Designing a minibinder against a PIN domain protein from Nonlabens

The surface covered by the binder was a mostly helical face of the target, a PIN domain-containing protein from Nonlabens, where hydrophobic side chains lay among lysines and other polar residues. All structures and outcomes here were computed, and none was checked by experiment.

Target sequence: MKYFLDTNILVDLVTMRAPFGKVAAQLFETAKKEKWELFSSAISITTTHYILSKSLDNRSATEVIGKILDLLTIVPADSSILRRAVSHPISDYEDAVQFECAASLKGVDGFITRNKKDFKHASIPVFAPEEVLF

Starting binder, 78 residues: SEERREEIKRILQLYVFLASYEETDNPELRAALEELRREIDADEVSLERVRELADRFPGQRNIHLILAVVYVARRESQ

The predicted pose of the binder on its target:
């Protein structure tokens, strides 16, 4: 299985805030057990670092990012992806860029987000994290 | 404060998750990390137990990070 993760899934993991942190941890554990390929974007990584830096010093937040990068593959966003996001029906541009990154993956099985309503009219399946776990 | 205590707990939970996720080849370490996770979740983690784990697994950076956090938390509570 190939799943692209919304930024909020990474943020849930690193904040460990109940109940979302536990679900995110289960997603990564299930992915390891079932040998799923997990993907995300550079935007998600820089946002996650910013959130971590509110609780950790910068060096520690950067070390955690290094560990997070070992858990998933980053889909690069080039000019083509950014331009397609300009025309995408998703209203939030950052969400549109993430979705275009996911859509560029050959054989992607879904886009995982807690906010399915923000991804209406999606060309690939959209799941809440609980939907792929249970 | 309670907010500070909850923040520390979440940091400990993150570090033990990362340690457990990275460990695949040592069943003793995996079992110890799972036990430590349960203790953190139950607010029962102790400096003495984490120090014992760090002594038992001296090459495990994540355990040393957990030890540092627990140590600082104990000093802040005094």
């Amino acid at each position: 299985m190939k799943y692209f993760l919304d930024t909020n899934i990474l943020v849930d993991l690193v904040t460990m805030r109940a109940p979302f942190g536990k679900v995110a941890a289960q997603l990564f554990e299930t992915a390891k057990k079932e040998k799923w390929e997990l993907f995300s974007s550079a935007i998600s990584i820089t946002t996650t670092h910013y959130i971590l830096s509110k609780s950790l010093d910068n060096r520690s937040a950067t070390e955690v990012i290094g560990k997070i990068l070992d858990l998933l593959t980053i889909v690069p966003a080039d000019s083509s992806i950014l331009r397609r996001a300009v025309s995408h029906p998703i209203s939030d541009y950052e969400d549109a860029v993430q979705f275009e990154c996911a859509a560029s993956l050959k054989g992607v099985d879904g886009f995982i987000t807690r906010n399915k309503k923000d991804f209406k009219h999606a060309s690939i399946p959209v799941f809440a994290p609980e939907e792929v776990l249970f | 404060s309670e907010e500070r205590r909850e923040e520390i707990k979440r940091i400990l939970q993150l570090y033990v998750f990362l340690a457990s996720y990275e460990e695949t080849d040592n069943p003793e370490l995996r079992a110890a990390l799972e036990e430590l996770r349960r203790e953190i979740d139950a607010d029962e983690v102790s400096l003495e137990r984490v120090r014992e784990l760090a002594d038992r697994f001296p090459g495990q950076r994540n355990i040393h990070l957990i030890l540092a956090v627990v140590y600082v938390a104990r000093r802040e509570s005094q």

The starting design met this face mainly through its first helix, with further contacts from the following loop and helix 4. Every change below was made in the binder, and each variant was built on and compared with the current lead, initially the starting design.

1. The combination of I11L, L18K and R37A was predicted to be strongly deleterious. No reliable complex emerged. In helix 1, I11 had rested against target L56 and L18 against target K67, while R37 in helix 2 had no stable partner. A lysine at 18 may have been repelled by K67, although that change was not isolated.

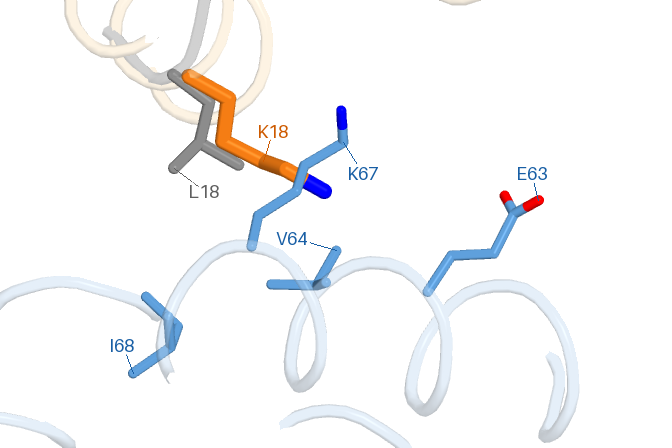
L18K near target E63, V64, K67 and I68, with the variant laid onto the earlier pose, the old side chain gray, the new one orange and target residues blue. Dashes in these pictures mark polar contacts in a single prediction; some don't hold up in repeat predictions, and the text doesn't count them.

2. For L14Y, Y15H and Y21I, all in helix 1, the predicted effect was strongly negative. The binder could not be placed with confidence. L14 had contacted target V14 and M16, Y15 had grazed target L56, S60 and V64, and Y21 had met target F28, K32 and L71. Tyrosine may have been too bulky at 14, but any of the changes could have contributed.

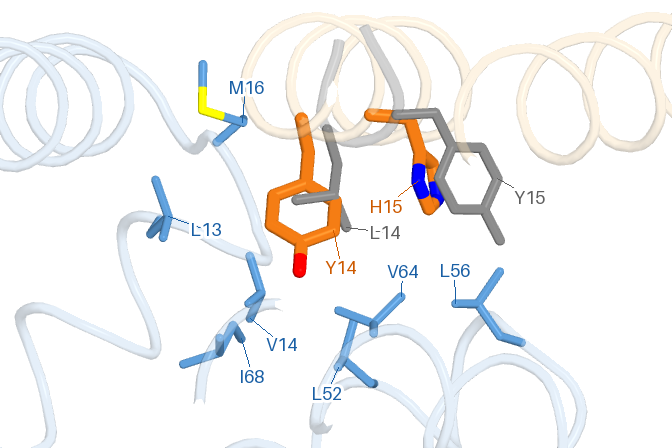
L14Y and Y15H near target L13, V14, M16, L56 and V64.

3. E7T with E22D was predicted to be neutral, and the current lead stayed. In helix 1, E7 had hydrogen-bonded to target S55, which threonine only brushed. In the loop, the shorter aspartate lost E22's salt bridge to target K67 and lightly touched target K32. Binder R10 gained contact with target T15. Neither lost polar interaction appeared essential.

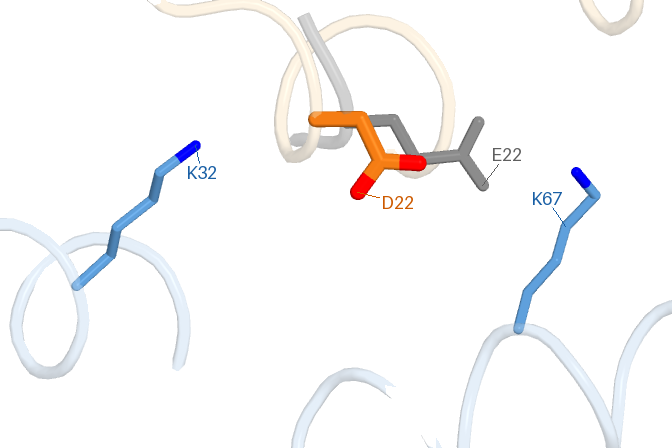
E22D with target K32 and K67.

4. L14D and E22S together had a large negative predicted effect. No dependable pose remained. Since the E22 salt bridge had just proved dispensable, the likelier cause was aspartate at 14, which would bring a charge against the hydrophobic target residues V14 and M16.

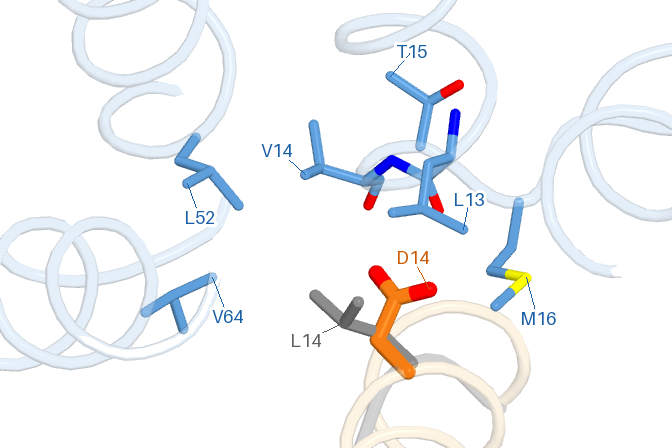
L14D near target L13, V14, M16 and V64, with the variant laid onto the earlier pose.

5. The variant carrying R10D, F17I and N62D was predicted to be highly deleterious. Its placement on the target was uncertain. In helix 1, R10 had lain against target M16 and R17, and F17 had spanned target L13, M16, A25, F28 and E29. N62 in helix 4 had hydrogen-bonded to target K67. Isoleucine probably could not cover the ring's broad patch, though the other changes clouded the interpretation.

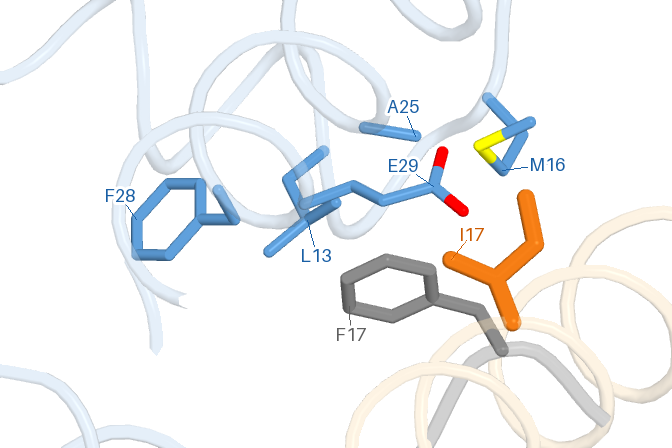
F17I near target L13, M16, A25, F28 and E29.

6. With E7Q and F17L, the predicted effect was sharply negative. Again no credible complex formed. Position 7 had tolerated threonine, so suspicion fell on F17L. Leucine preserved hydrophobicity, but the patch around target L13, M16 and A25 seemed to need the reach and flat face of phenylalanine.

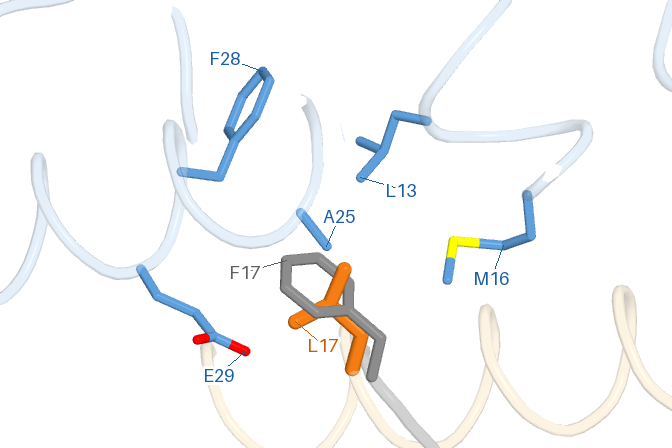
F17L near target L13, M16, A25, F28 and E29.

7. Y21M with N26D was predicted to be strongly beneficial, and this variant became the current lead. Methionine kept the tyrosine's contacts with target F28, K32 and L71, including the backbone hydrogen bond to K32, and added target E29. Binder L18 gained target V64, while F17 lost E29. Loop position 26 had no lasting target contact before or after. The flexible methionine may have fitted this site better than a rigid ring, although an indirect contribution from D26 could not be excluded.

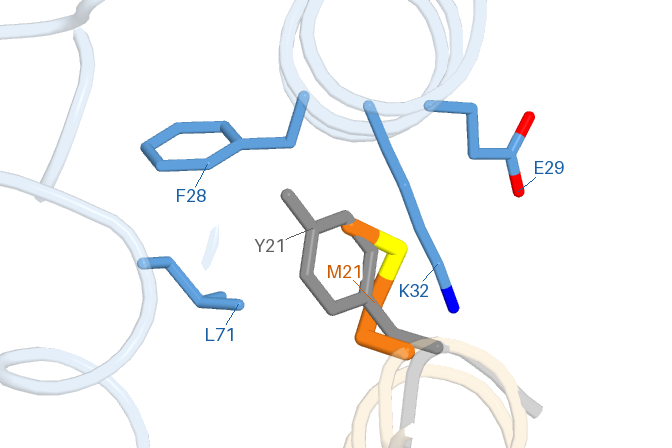
Y21M with target F28, E29, K32 and L71.

8. S20T, I40V and R61S had a positive predicted effect and were carried forward into the current lead. In helix 1, S20 had only grazed target K32, whereas T20 made a backbone hydrogen bond to it. Position 40 in helix 2 stayed out of contact, and S61 in helix 4 gave up the arginine's salt bridge to target E63. Binder R37 formed a salt bridge with target E29, F17 regained E29, and L18 lost target V64. Better seating around E29 and K32 might explain the gain, but no single change could be credited.

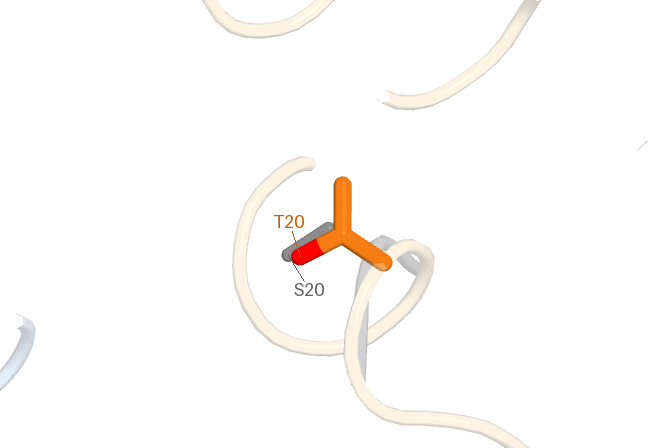
Close-up of S20T, with no target residue near enough to be drawn.

9. I11L with L53I was predicted to be deleterious. Leucine at 11 retained target L56 and added target S55, while position 53 in helix 3 stayed away from the target. The contacts did not explain the decline; altered packing within the binder was one possibility.

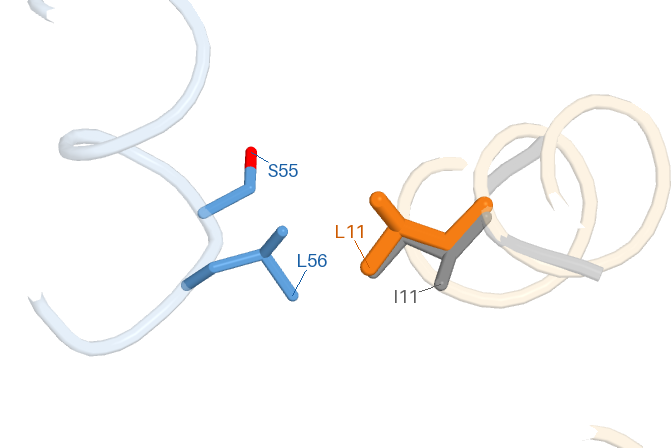
I11L with target S55 and L56.

10. For N62A and A68K, both in helix 4, the predicted effect was negative. Neither position had a persistent target contact in the current lead. A62 now brushed target K67 and K68 hydrogen-bonded to target S60. Binder S61 also bonded to K67, and L18 reached target V64. These additions left the decline unexplained, showing that extra contacts need not improve a design.

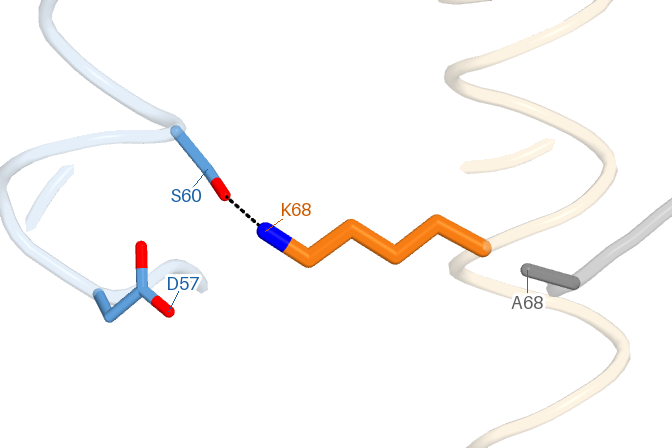
A68K with target D57 and S60.

11. E7R and F17Q were predicted to be severely deleterious. Arginine still touched target S55 but lost the hydrogen bond. Glutamine kept target A25 and hydrogen-bonded to target E29, yet abandoned target L13 and M16. Binder L14, L18 and M21 lost packing against target M16, K67 and K32, respectively, although M21 gained L13 and binder S61 and N62 bonded to K67. Polar bonds apparently could not replace the hydrophobic cover supplied by F17.

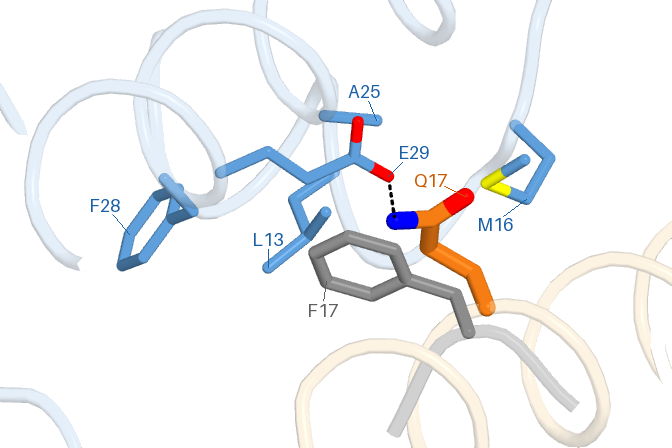
F17Q near target L13, M16, A25, F28 and E29.

12. The pair E7P and L14F had a strongly negative predicted effect. Proline lost target S55 and may have disturbed helix 1. Phenylalanine kept target V14 but traded M16 for L13 and V64. Binder I11 lost target L56, F17 exchanged target M16 for L71, and E22 lost its salt bridge. New polar links, from binder D41 to target K22 and binder N62 to target K67, accompanied what looked like a displaced helix.

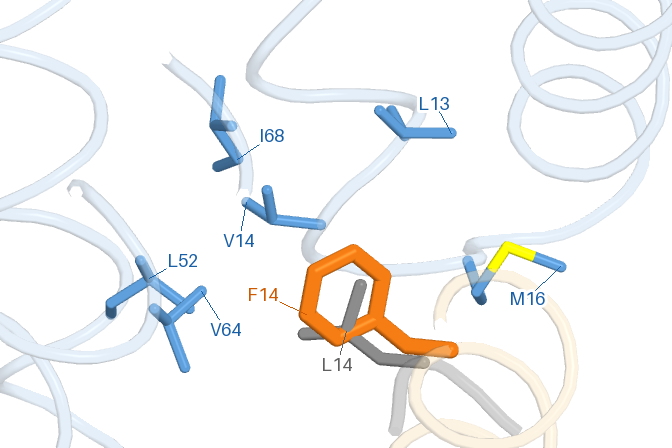
L14F near target L13, V14, M16 and V64.

13. R10Y combined with R37Y was predicted to be deleterious. Tyrosine at 10 kept target M16 and R17 while removing a positive charge close to R17. Y37 lost the salt bridge to target E29 and only skimmed M16, A25 and E29. Losing that bridge may have outweighed both the relief of repulsion and a new bridge from binder D41 to target K22.

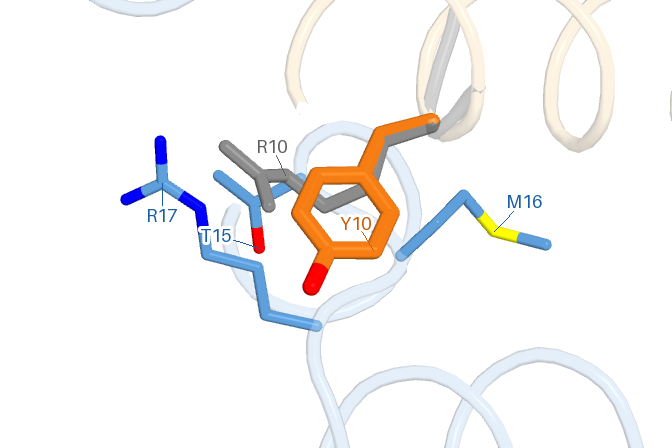
R10Y with target T15, M16 and R17.

14. L18F and R37K gave a negative predicted effect. F18 extended beyond target K67 to V64, I68 and L71, but K37, despite keeping the charge, lost target E29. Binder F17 shifted from E29 to L71 and E22 lost its bridge to K67, while binder L14 and E23 gained target L13 and K32, respectively. Either the larger ring or the loss of arginine's reach could have been responsible.

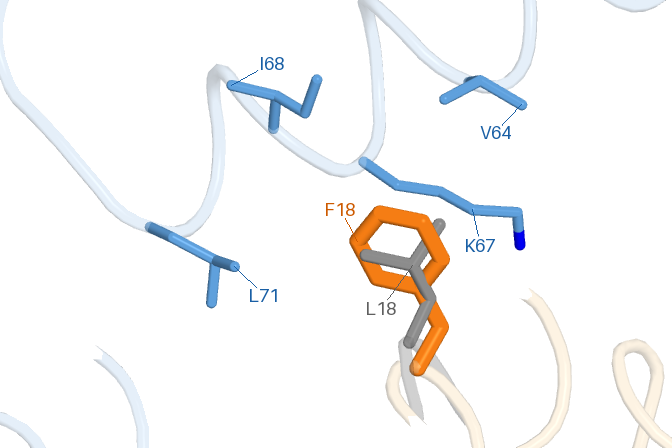
L18F with target V64, K67, I68 and L71.

15. E7R paired with L14F was predicted to be highly deleterious. R7 scarcely reached target S55, and F14 left target M16 to contact L13, V14, V64 and I68. As in variant 12, binder F17 moved from M16 to L71, E22 lost its bridge and N62 bonded to target K67. The same rearrangement without proline suggested that the bulky ring at 14 was pushing the helix out of place.

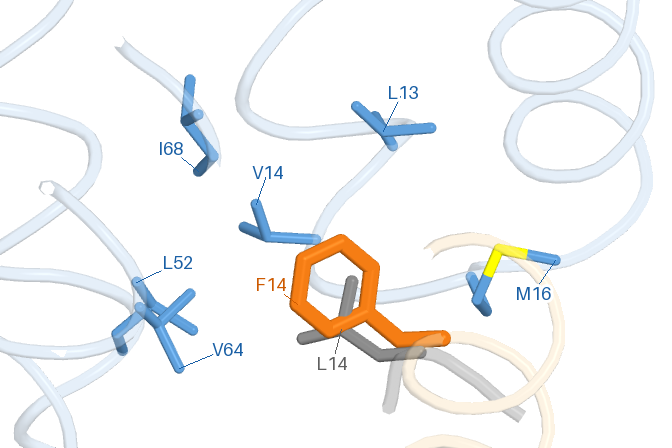
L14F with target L13, V14, M16, V64 and I68.

16. For I11Y and L14Y, the predicted effect was strongly negative. No trustworthy pose was found. Large rings replaced the aliphatic side chains facing target L56, V14 and M16. Crowding was a plausible cause, consistent with the other aromatic changes at 14.

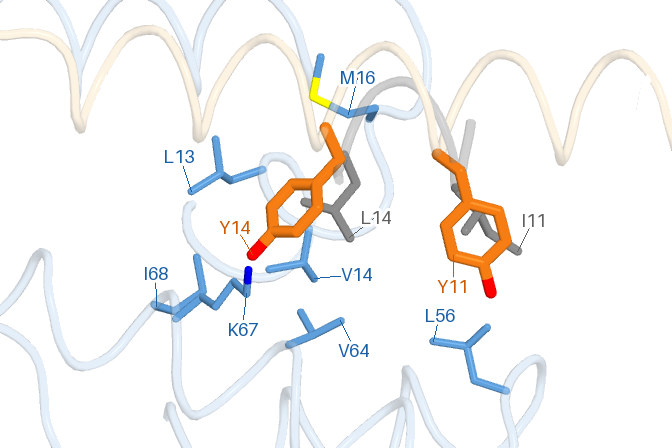
I11Y and L14Y near target L13, V14, M16, L56 and V64.

The best design was variant 8, carrying S20T, Y21M, N26D, I40V and R61S. Its interface was modelled with confidence and was predicted to be far better than the starting one.

Final binder: SEERREEIKRILQLYVFLATMEETDDPELRAALEELRREVDADEVSLERVRELADRFPGQSNIHLILAVVYVARRESQ

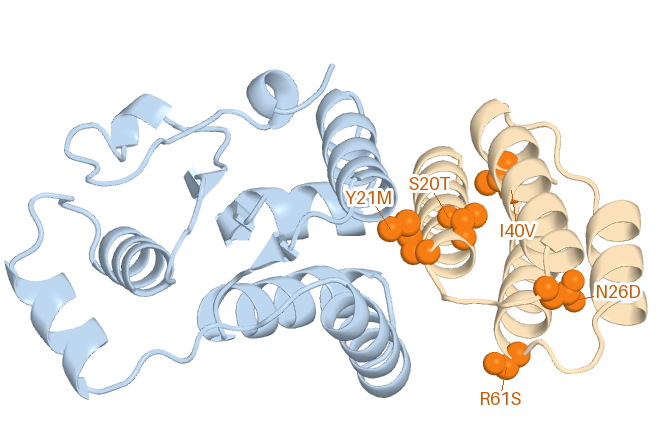
The final complex, with the target pale blue, the binder pale orange and side chains that differ from the start as orange spheres.

Overall, the predictions favored a closely fitted hydrophobic face on binder helix 1: leucine at 14 against target V14 and M16, phenylalanine at 17 over target L13, M16 and A25, and flexible methionine at 21 beside target F28 and L71. Isoleucine at 11 and leucine at 18 completed that face against target L56 and K67. At its edge, they favored threonine at 20 near target K32 and arginine at 37 paired with target E29, whereas the polar bonds of binder E7 and E22 seemed less important. Because changes always came in groups, these preferences remained inferences. The choices to avoid, on this predicted evidence, were rings or negative charge at 14, smaller or polar side chains at 17, and added bulk or positive charge at 18.